# Nanobody design against UPF0102 protein D6702_04340

The target is UPF0102 protein D6702_04340 from a Planctomycetota bacterium.

Target sequence: MRDPRSGRRAEAFVARWLADTGWRLLARNLRTPYGEIDLLAVDPGGELVVVEVKARHPLSWLREEDALRPRQRARLGRALEWAAARRRWQGAMRVDLAAVELEGGRPRALAWFEDVETPAE

Starting nanobody, numbered sequentially: QVQLVQSGGGLVQAGGSLRLSCAASVRGYINFPMGWYRQAPGKQRELVADIDIEGNTNYADSGKGRFTISRDNAKNTVYLQMNRLKPEDTAVYYCHAELGTSPDDEAWGQGTQVTVSS

Structure prediction before any mutation:
Amino acid sequence: MRDPRSGRRAEAFVARWLADTGWRLLARNLRTPYGEIDLLAVDPGGELVVVEVKARHPLSWLREEDALRPRQRARLGRALEWAAARRRWQGAMRVDLAAVELEGGRPRALAWFEDVETPAE
Amino acid sequence: QVQLVQSGGGLVQAGGSLRLSCAASVRGYINFPMGWYRQAPGKQRELVADIDIEGNTNYADSGKGRFTISRDNAKNTVYLQMNRLKPEDTAVYYCHAELGTSPDDEAWGQGTQVTVSS
């Protein structure tokens, strides 16, 4: 689905969730040479995180490979490295995926996949 | 795989209070609609309260004003605070999660007995 309003609503919900759960939001819709970062934040443990947000109906695709293609994963990793360098970030960093199920245009459920660049063991 | 683990419940005198908890363990999911149902002997299971991921709540008339549902987004846990309990509240209480619109996309907790003595 390519409804820009759905993407904005999902992103706004995740941004609110980050604030409610102790994350520190650094940037939204950050442009980089490798594309746009939906949300850049520091998690409660102090790690720098790119959060890619996807809006979908239904959440039948819960596997990481179904949610992000390898090219998208690589792009987000490079974008994260670029953002980290500009902030002179020296700590841990990762790319996460937040999948938001919408119903009638409203957030219904949230799935979270940590560190989607790291191969599954 | 969805596991809903309930805690709380027990025996209490009329007018007392209890708090039920339900922690969800679902790979990947950290927020989804949740609620509480109850079933008294010889009766059908009925909704008590539910809450969506935006925090909007809905209450059955039987507990409205006495029961409060809440959730902790960081812990994937939902709570039911039950005040001014009546003998009519005696039932097995079940936590419920709705992951989708299909019957296969829901889960139930193991159930906890609440007994309110007069």

All structures and binding effects here are computed, and none has been checked by experiment.

## Round 1: Leu99 to Asp

Leu99, in the binder's CDR3, hydrogen-bonds to target Arg108 through its backbone. With Asp here, predicted binding is reduced, and the starting design remains the current lead. The model cannot place the variant reliably. The position may need a nonpolar side chain despite the nearby positive charge.

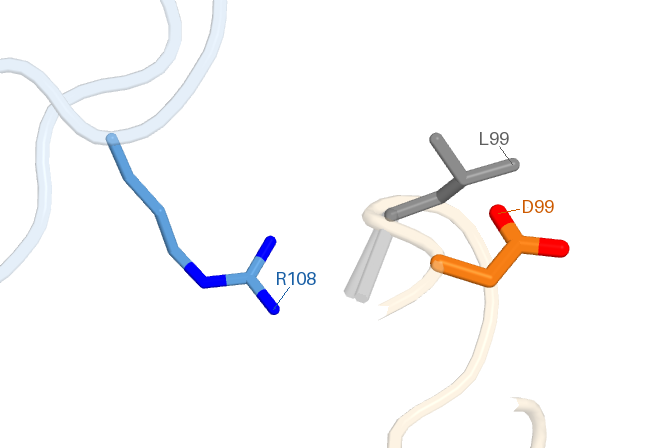
Leu99 to Asp near target Arg108, with the old side chain gray, the new one orange and target residues blue. Here and below, any dashes link polar atoms that lie close in one sampled model; some don't hold up in repeat predictions, and the text doesn't count them.

## Round 2: Leu99 to Ile

The same leucine becomes its isomer, Ile. This variant is a better predicted binder and becomes the current lead. The backbone bond persists, while binder Tyr29 gains contact with target Ala109 and binder Thr101 with target Arg108. Branching close to the backbone may help set the loop's shape.

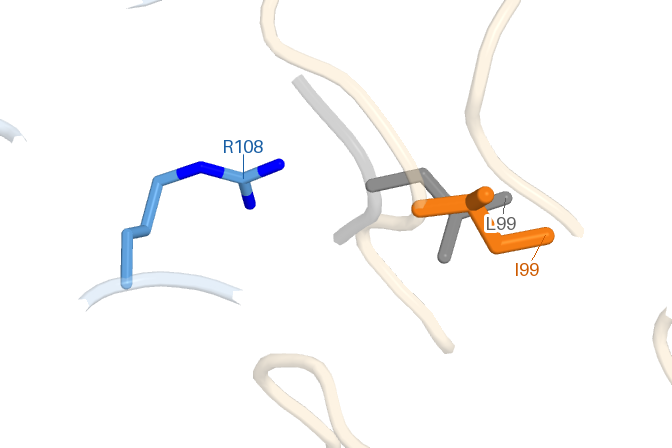
Leu99 to Ile beside target Arg108.

## Round 3: Phe32 to Arg

Binder Phe32, in CDR1, only grazes target Arg108 and Ala109. Arg makes the design far less likely to bind, by the model, and no dependable complex emerges. A positive charge may be unwelcome beside target Arg108, or the ring may support the binder's own loops.

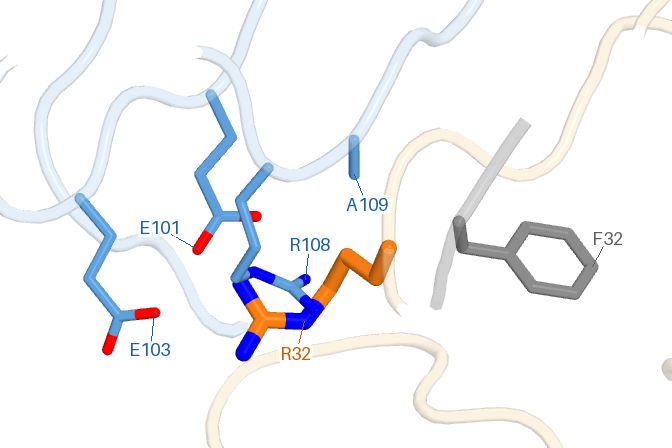
Phe32 to Arg, overlaid on the earlier pose, with target Glu101, Glu103, Arg108 and Ala109.

## Round 4: Phe32 to Tyr

Tyr adds just a hydroxyl to that lightly touching ring. The variant is predicted to bind much worse, and its placement is uncertain. Together with the Arg result, this suggests little tolerance for polar groups or extra length here.

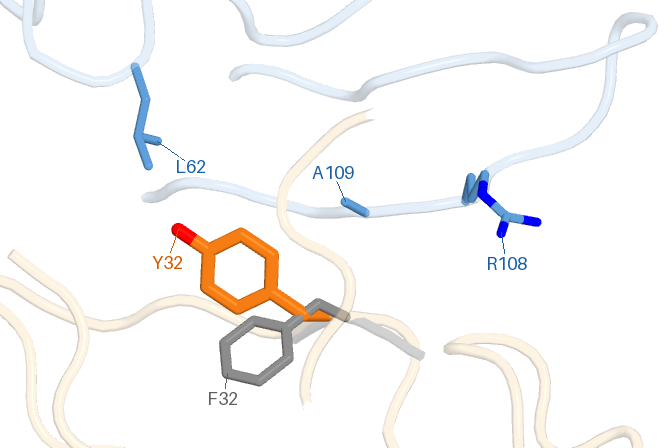
Phe32 to Tyr with target Leu62, Arg108 and Ala109.

## Round 5: Tyr29 to Asp, Phe32 to Trp, Ile99 to Leu

Binder Tyr29, in CDR1, rests against target Ala109 and Ala111, Phe32 skims target Arg108 and Ala109, and Ile99 makes the backbone bond to target Arg108. Changing all three greatly reduces predicted binding and leaves no trustworthy pose. Added charge, added bulk and the return to Leu could each contribute.

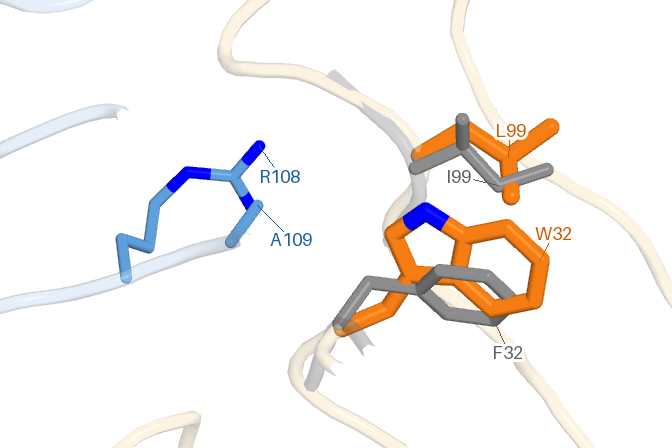
Ile99 to Leu and Phe32 to Trp, overlaid on the earlier pose, with target Arg108 and Ala109.

## Round 6: Ile30 to Val, Asn31 to Ile, Ile99 to Val

Binder Ile30 lies against target Trp17, Leu110 and Trp112, and Asn31 hydrogen-bonds to target Trp17. Both CDR1 residues pair with the backbone of target Leu110, while Ile99 bonds to target Arg108. Predicted binding is improved, and all three changes enter the current lead.

Val30 and Val99 keep their predecessors' contacts. Ile31 retains the backbone pairing and trades the Trp17 hydrogen bond for nonpolar contact with target Phe13, Trp17 and Leu110. Binder framework residue Asn73 gains a hydrogen bond to target Asp20. No single change can be credited.

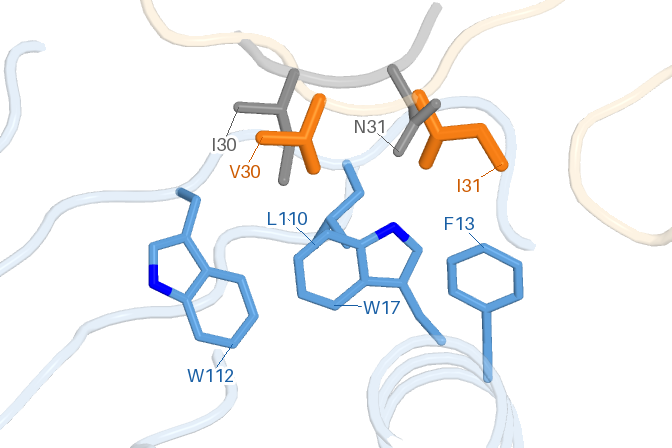
Ile30 to Val and Asn31 to Ile with target Phe13, Trp17, Leu110 and Trp112.

## Round 7: Gly28 to Arg

Binder Gly28, in CDR1, makes a backbone-to-backbone hydrogen bond with target Trp112. The Arg variant is predicted to bind more tightly and takes over as the current lead. It keeps that bond, forms a salt bridge with target Glu64 and leans on target Phe113. These gains apparently outweigh contacts lost by binder Val30, Glu54 and Asn73.

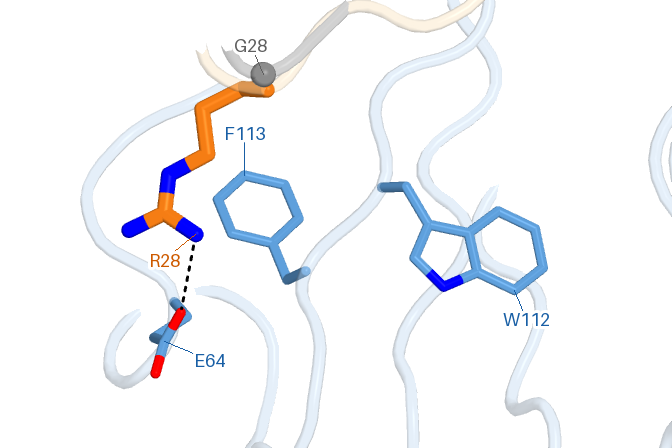
Gly28 to Arg with target Glu64, Trp112 and Phe113.

## Round 8: Arg28 to Ser, Tyr29 to Val, Pro33 to Glu

In CDR1, Arg28 engages target Glu64, Trp112 and Phe113, Tyr29 hydrogen-bonds to target Glu101 and touches Ala109 and Ala111, and Pro33 sits against target Arg108. The triple variant is a much poorer predicted binder, with no convincing placement. Losing the arginine's reach or the proline's rigidity could matter, but the effects cannot be separated.

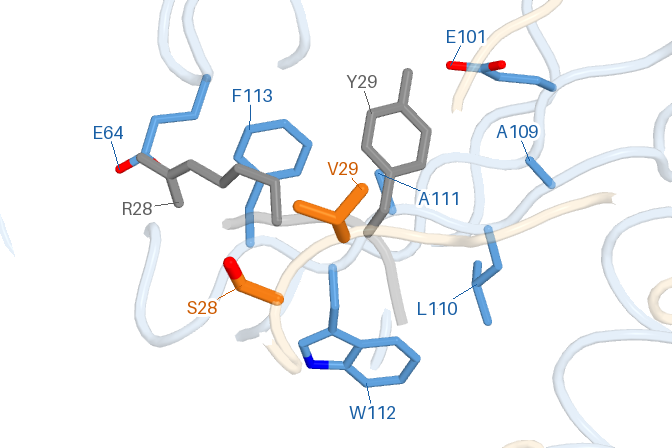
Tyr29 to Val and Arg28 to Ser, overlaid on the earlier pose, with target Glu64, Glu101 and Ala109 through Phe113.

## Round 9: Thr101 to Trp

Binder Thr101, in CDR3, touches target Pro58 and Arg108. With Trp, the design is predicted to bind more weakly. The ring meets target Pro58 and Glu103 but leaves Arg108. Binder Val99 loses its backbone bond to that arginine, although binder Glu98 gains a salt bridge to it. The extra bulk probably shifts the loop.

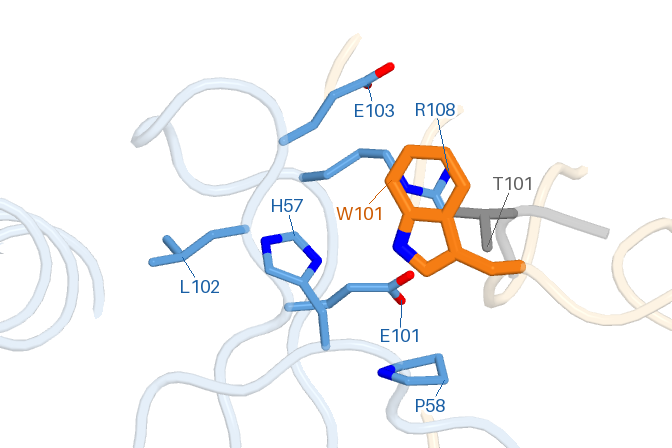
Thr101 to Trp with target Pro58, Glu103 and Arg108.

## Round 10: Pro33 to Asp

Binder Pro33 rests on target Arg108. Substituting Asp sharply reduces predicted binding, even though it forms salt bridges with target Arg106 and Arg108. Binder Glu98 and Val99 lose their backbone bonds to Arg108, and binder Glu54 loses its salt bridge to Arg106. The new charge may disrupt a better arrangement around these arginines.

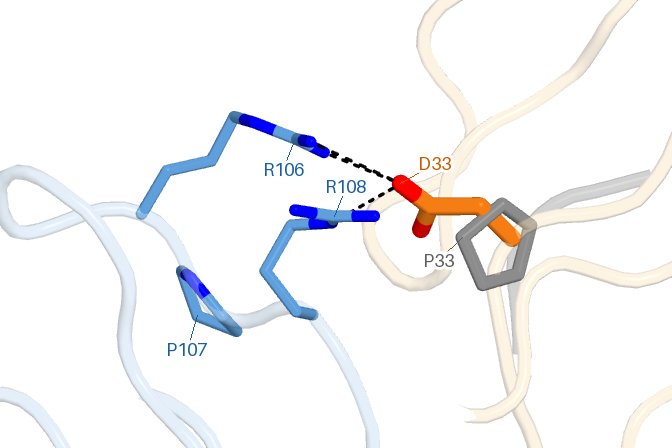
Pro33 to Asp with target Arg106, Pro107 and Arg108.

## Round 11: Ile53 to Thr, Glu54 to Asp, Glu98 to Asp

In CDR2, Ile53 nestles against target Phe13, Pro107, Arg108 and Ala109, while Glu54 touches target Phe13 and pairs with Arg106. In CDR3, Glu98 bonds to target Arg108 through its backbone. Predicted binding is essentially unchanged, so the current lead stays.

Thr53 touches less of the target but hydrogen-bonds to its Arg108 backbone. Asp54 forms salt bridges with target Arg16 and Arg106, and Asp98 adds one with target Arg108. Polar gains seem to offset lost packing.

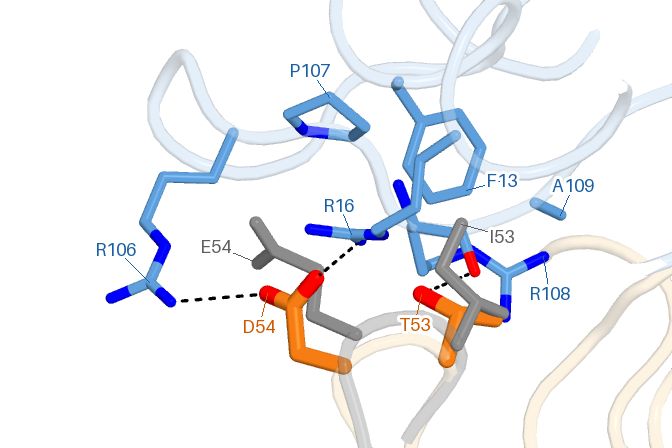
Ile53 to Thr and Glu54 to Asp with target Phe13, Arg16 and Arg106 through Ala109.

## Round 12: Arg28 to Ile

Binder Arg28 pairs with target Glu64 and contacts Trp112 and Phe113. The Ile variant is less likely to bind, by the model. It preserves the Trp112 backbone bond and the Phe113 contact but cannot form the salt bridge, suggesting that arginine offers more than nonpolar surface.

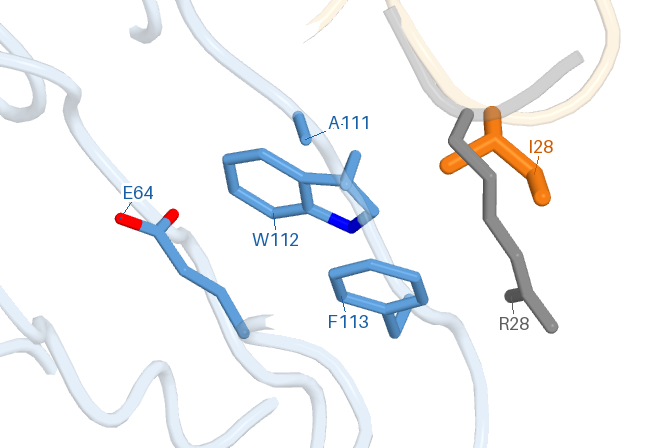
Arg28 to Ile with target Glu64, Trp112 and Phe113.

## Round 13: Val30 to Pro

Binder Val30 touches target Trp17 and Leu110 and pairs with the Leu110 backbone. Pro gives a poorer predicted binder. It contacts target Trp17, Leu110 and Trp112, yet positions 30 and 31 both lose their backbone bonds. Proline has no amide hydrogen to donate, which likely breaks the pairing with the target's strand.

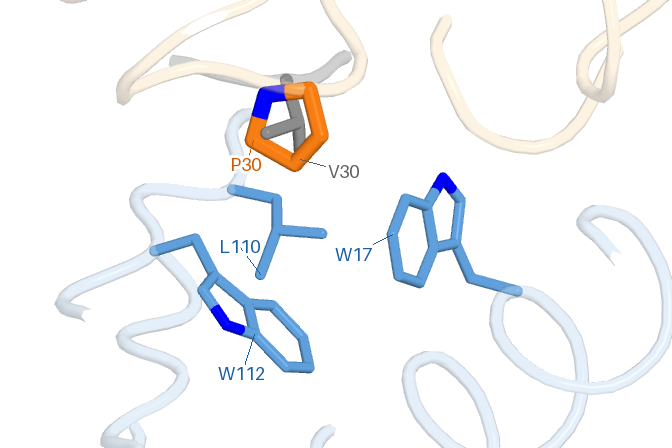
Val30 to Pro with target Trp17, Leu110 and Trp112.

## Round 14: Ile31 to Ala

Binder Ile31 lies against target Phe13, Trp17 and Leu110 and bonds to the Leu110 backbone. The Ala variant is predicted to bind better and becomes the current lead. Ala31 keeps only the backbone bond, but binder Val30, Glu54 and Asn73 gain contact with target Trp112, Pro107 and Trp17, respectively. A smaller side chain may let its neighbors settle closer.

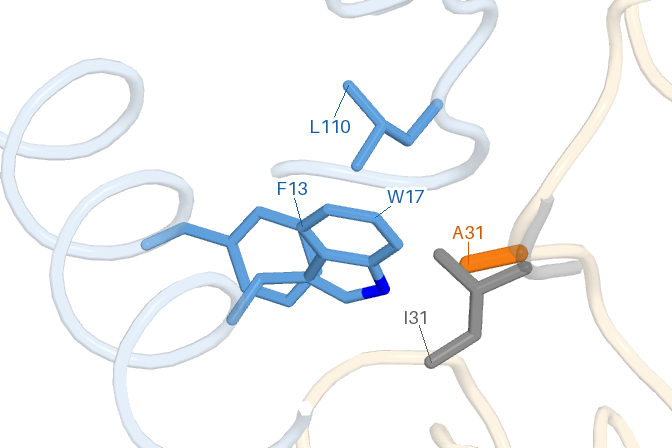
Ile31 to Ala with target Phe13, Trp17 and Leu110.

## Round 15: Phe32 to Ile

Binder Phe32 still only brushes target Arg108 and Ala109. Ile leaves predicted binding about the same and is not carried forward. It grazes target Ala109, while binder Glu98 swaps its backbone bond to target Arg108 for a salt bridge. Position 32 apparently accepts a compact nonpolar side chain without needing a ring.

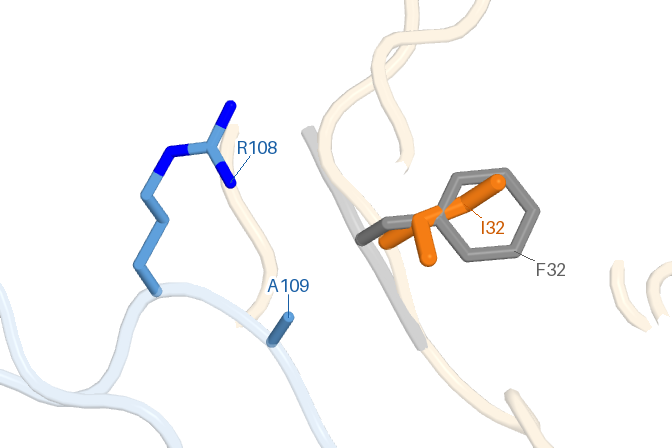
Phe32 to Ile with target Arg108 and Ala109.

## Round 16: Tyr29 to Phe, Ala31 to Tyr, Pro33 to Val

Binder Tyr29 contacts target Ala111, Ala31 pairs with the target's Leu110 backbone, and Pro33 meets target Arg108. Together, the changes are predicted to make binding far weaker, and the model finds no reliable arrangement. Crowding at position 31 or loss of the proline is plausible, though neither is isolated here.

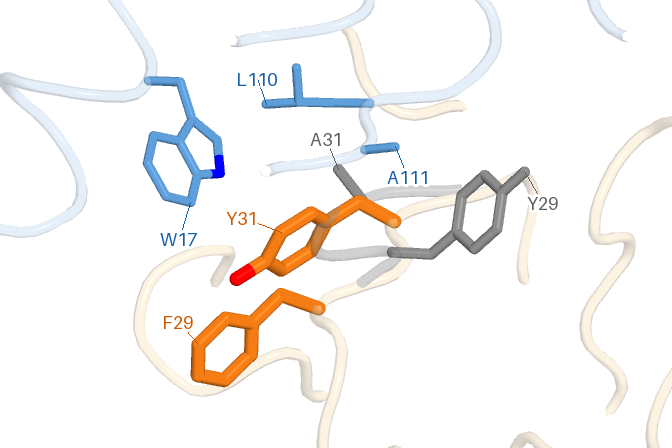
Tyr29 to Phe and Ala31 to Tyr, overlaid on the earlier pose, with target Trp17, Leu110 and Ala111.

## Round 17: Glu54 to Asp

Binder Glu54 now forms salt bridges with target Arg9 and Arg106 and touches Phe13 and Pro107. With Asp, the design is predicted to bind worse. The shorter side chain gives up all of these for a salt bridge to target Arg16, so reach seems important. In round 11, companion changes or the different lead may have masked this cost.

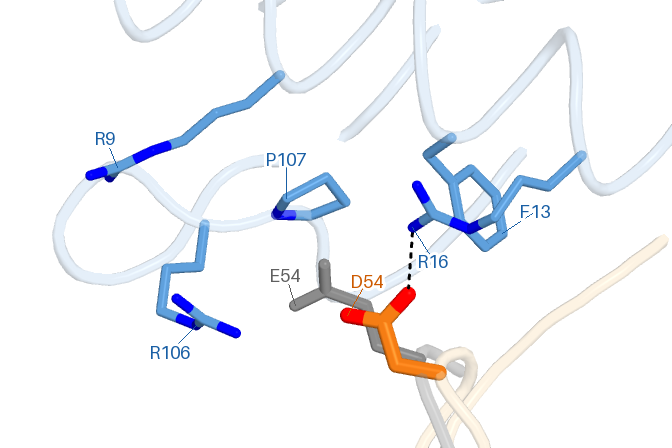
Glu54 to Asp with target Arg9, Phe13, Arg16, Arg106 and Pro107.

## Round 18: Tyr29 to Val

Binder Tyr29 sits against target Ala111. With Val, predicted binding is roughly unchanged, and the current lead is kept. Val29 only skims target Leu110 and Ala111, and binder Arg28 loses its salt bridge to target Glu64. The contacts do not explain why these losses cost so little.

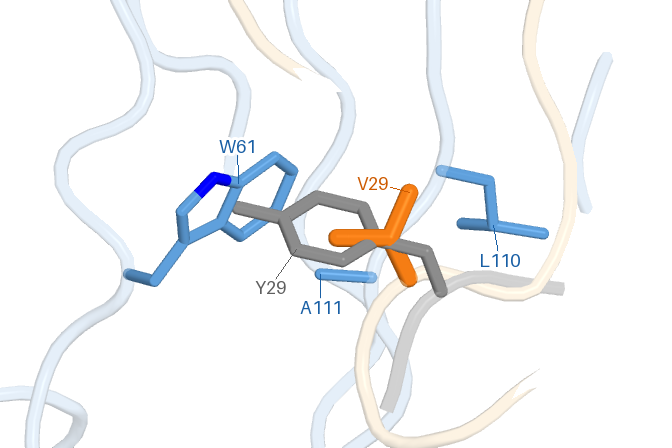
Tyr29 to Val with target Trp61, Leu110 and Ala111.

## The final design and what the target favors

The best design comes from round 14 and carries Gly28 to Arg, Ile30 to Val, Asn31 to Ala and Leu99 to Val. It is predicted to bind far better than the starting nanobody, with a confidently modeled interface.

Final sequence: QVQLVQSGGGLVQAGGSLRLSCAASVRRYVAFPMGWYRQAPGKQRELVADIDIEGNTNYADSGKGRFTISRDNAKNTVYLQMNRLKPEDTAVYYCHAEVGTSPDDEAWGQGTQVTVSS

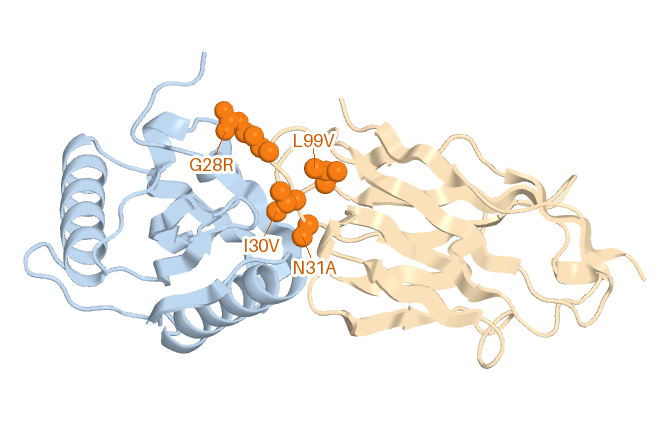
The final complex, with the target pale blue, the binder pale orange and side chains that differ from the start as orange spheres.

The predictions favor a CDR1 whose backbone pairs with the target's strand, position 28 with Trp112 and positions 30 and 31 with Leu110. They prefer Arg at 28, near target Glu64 and Phe113, a branched nonpolar residue at 30 against target Trp17, and Ala over Ile at 31. Position 29 tolerates Val as well as Tyr.

Around target Phe13 and Arg106 to Ala109, the favored binder keeps Pro33, Ile53 and the long acidic side chain of Glu54. Its CDR3 holds target Arg108 through backbone bonds from Glu98 and Gly100, with Ile or Val suiting position 99 and Thr preferred to Trp at 101.

The model disfavors Pro at binder position 30, Arg or Tyr at 32, and Asp at 33 or 99. Extra salt bridges to the target's arginines bring no predicted benefit when they come at the expense of backbone hydrogen bonds.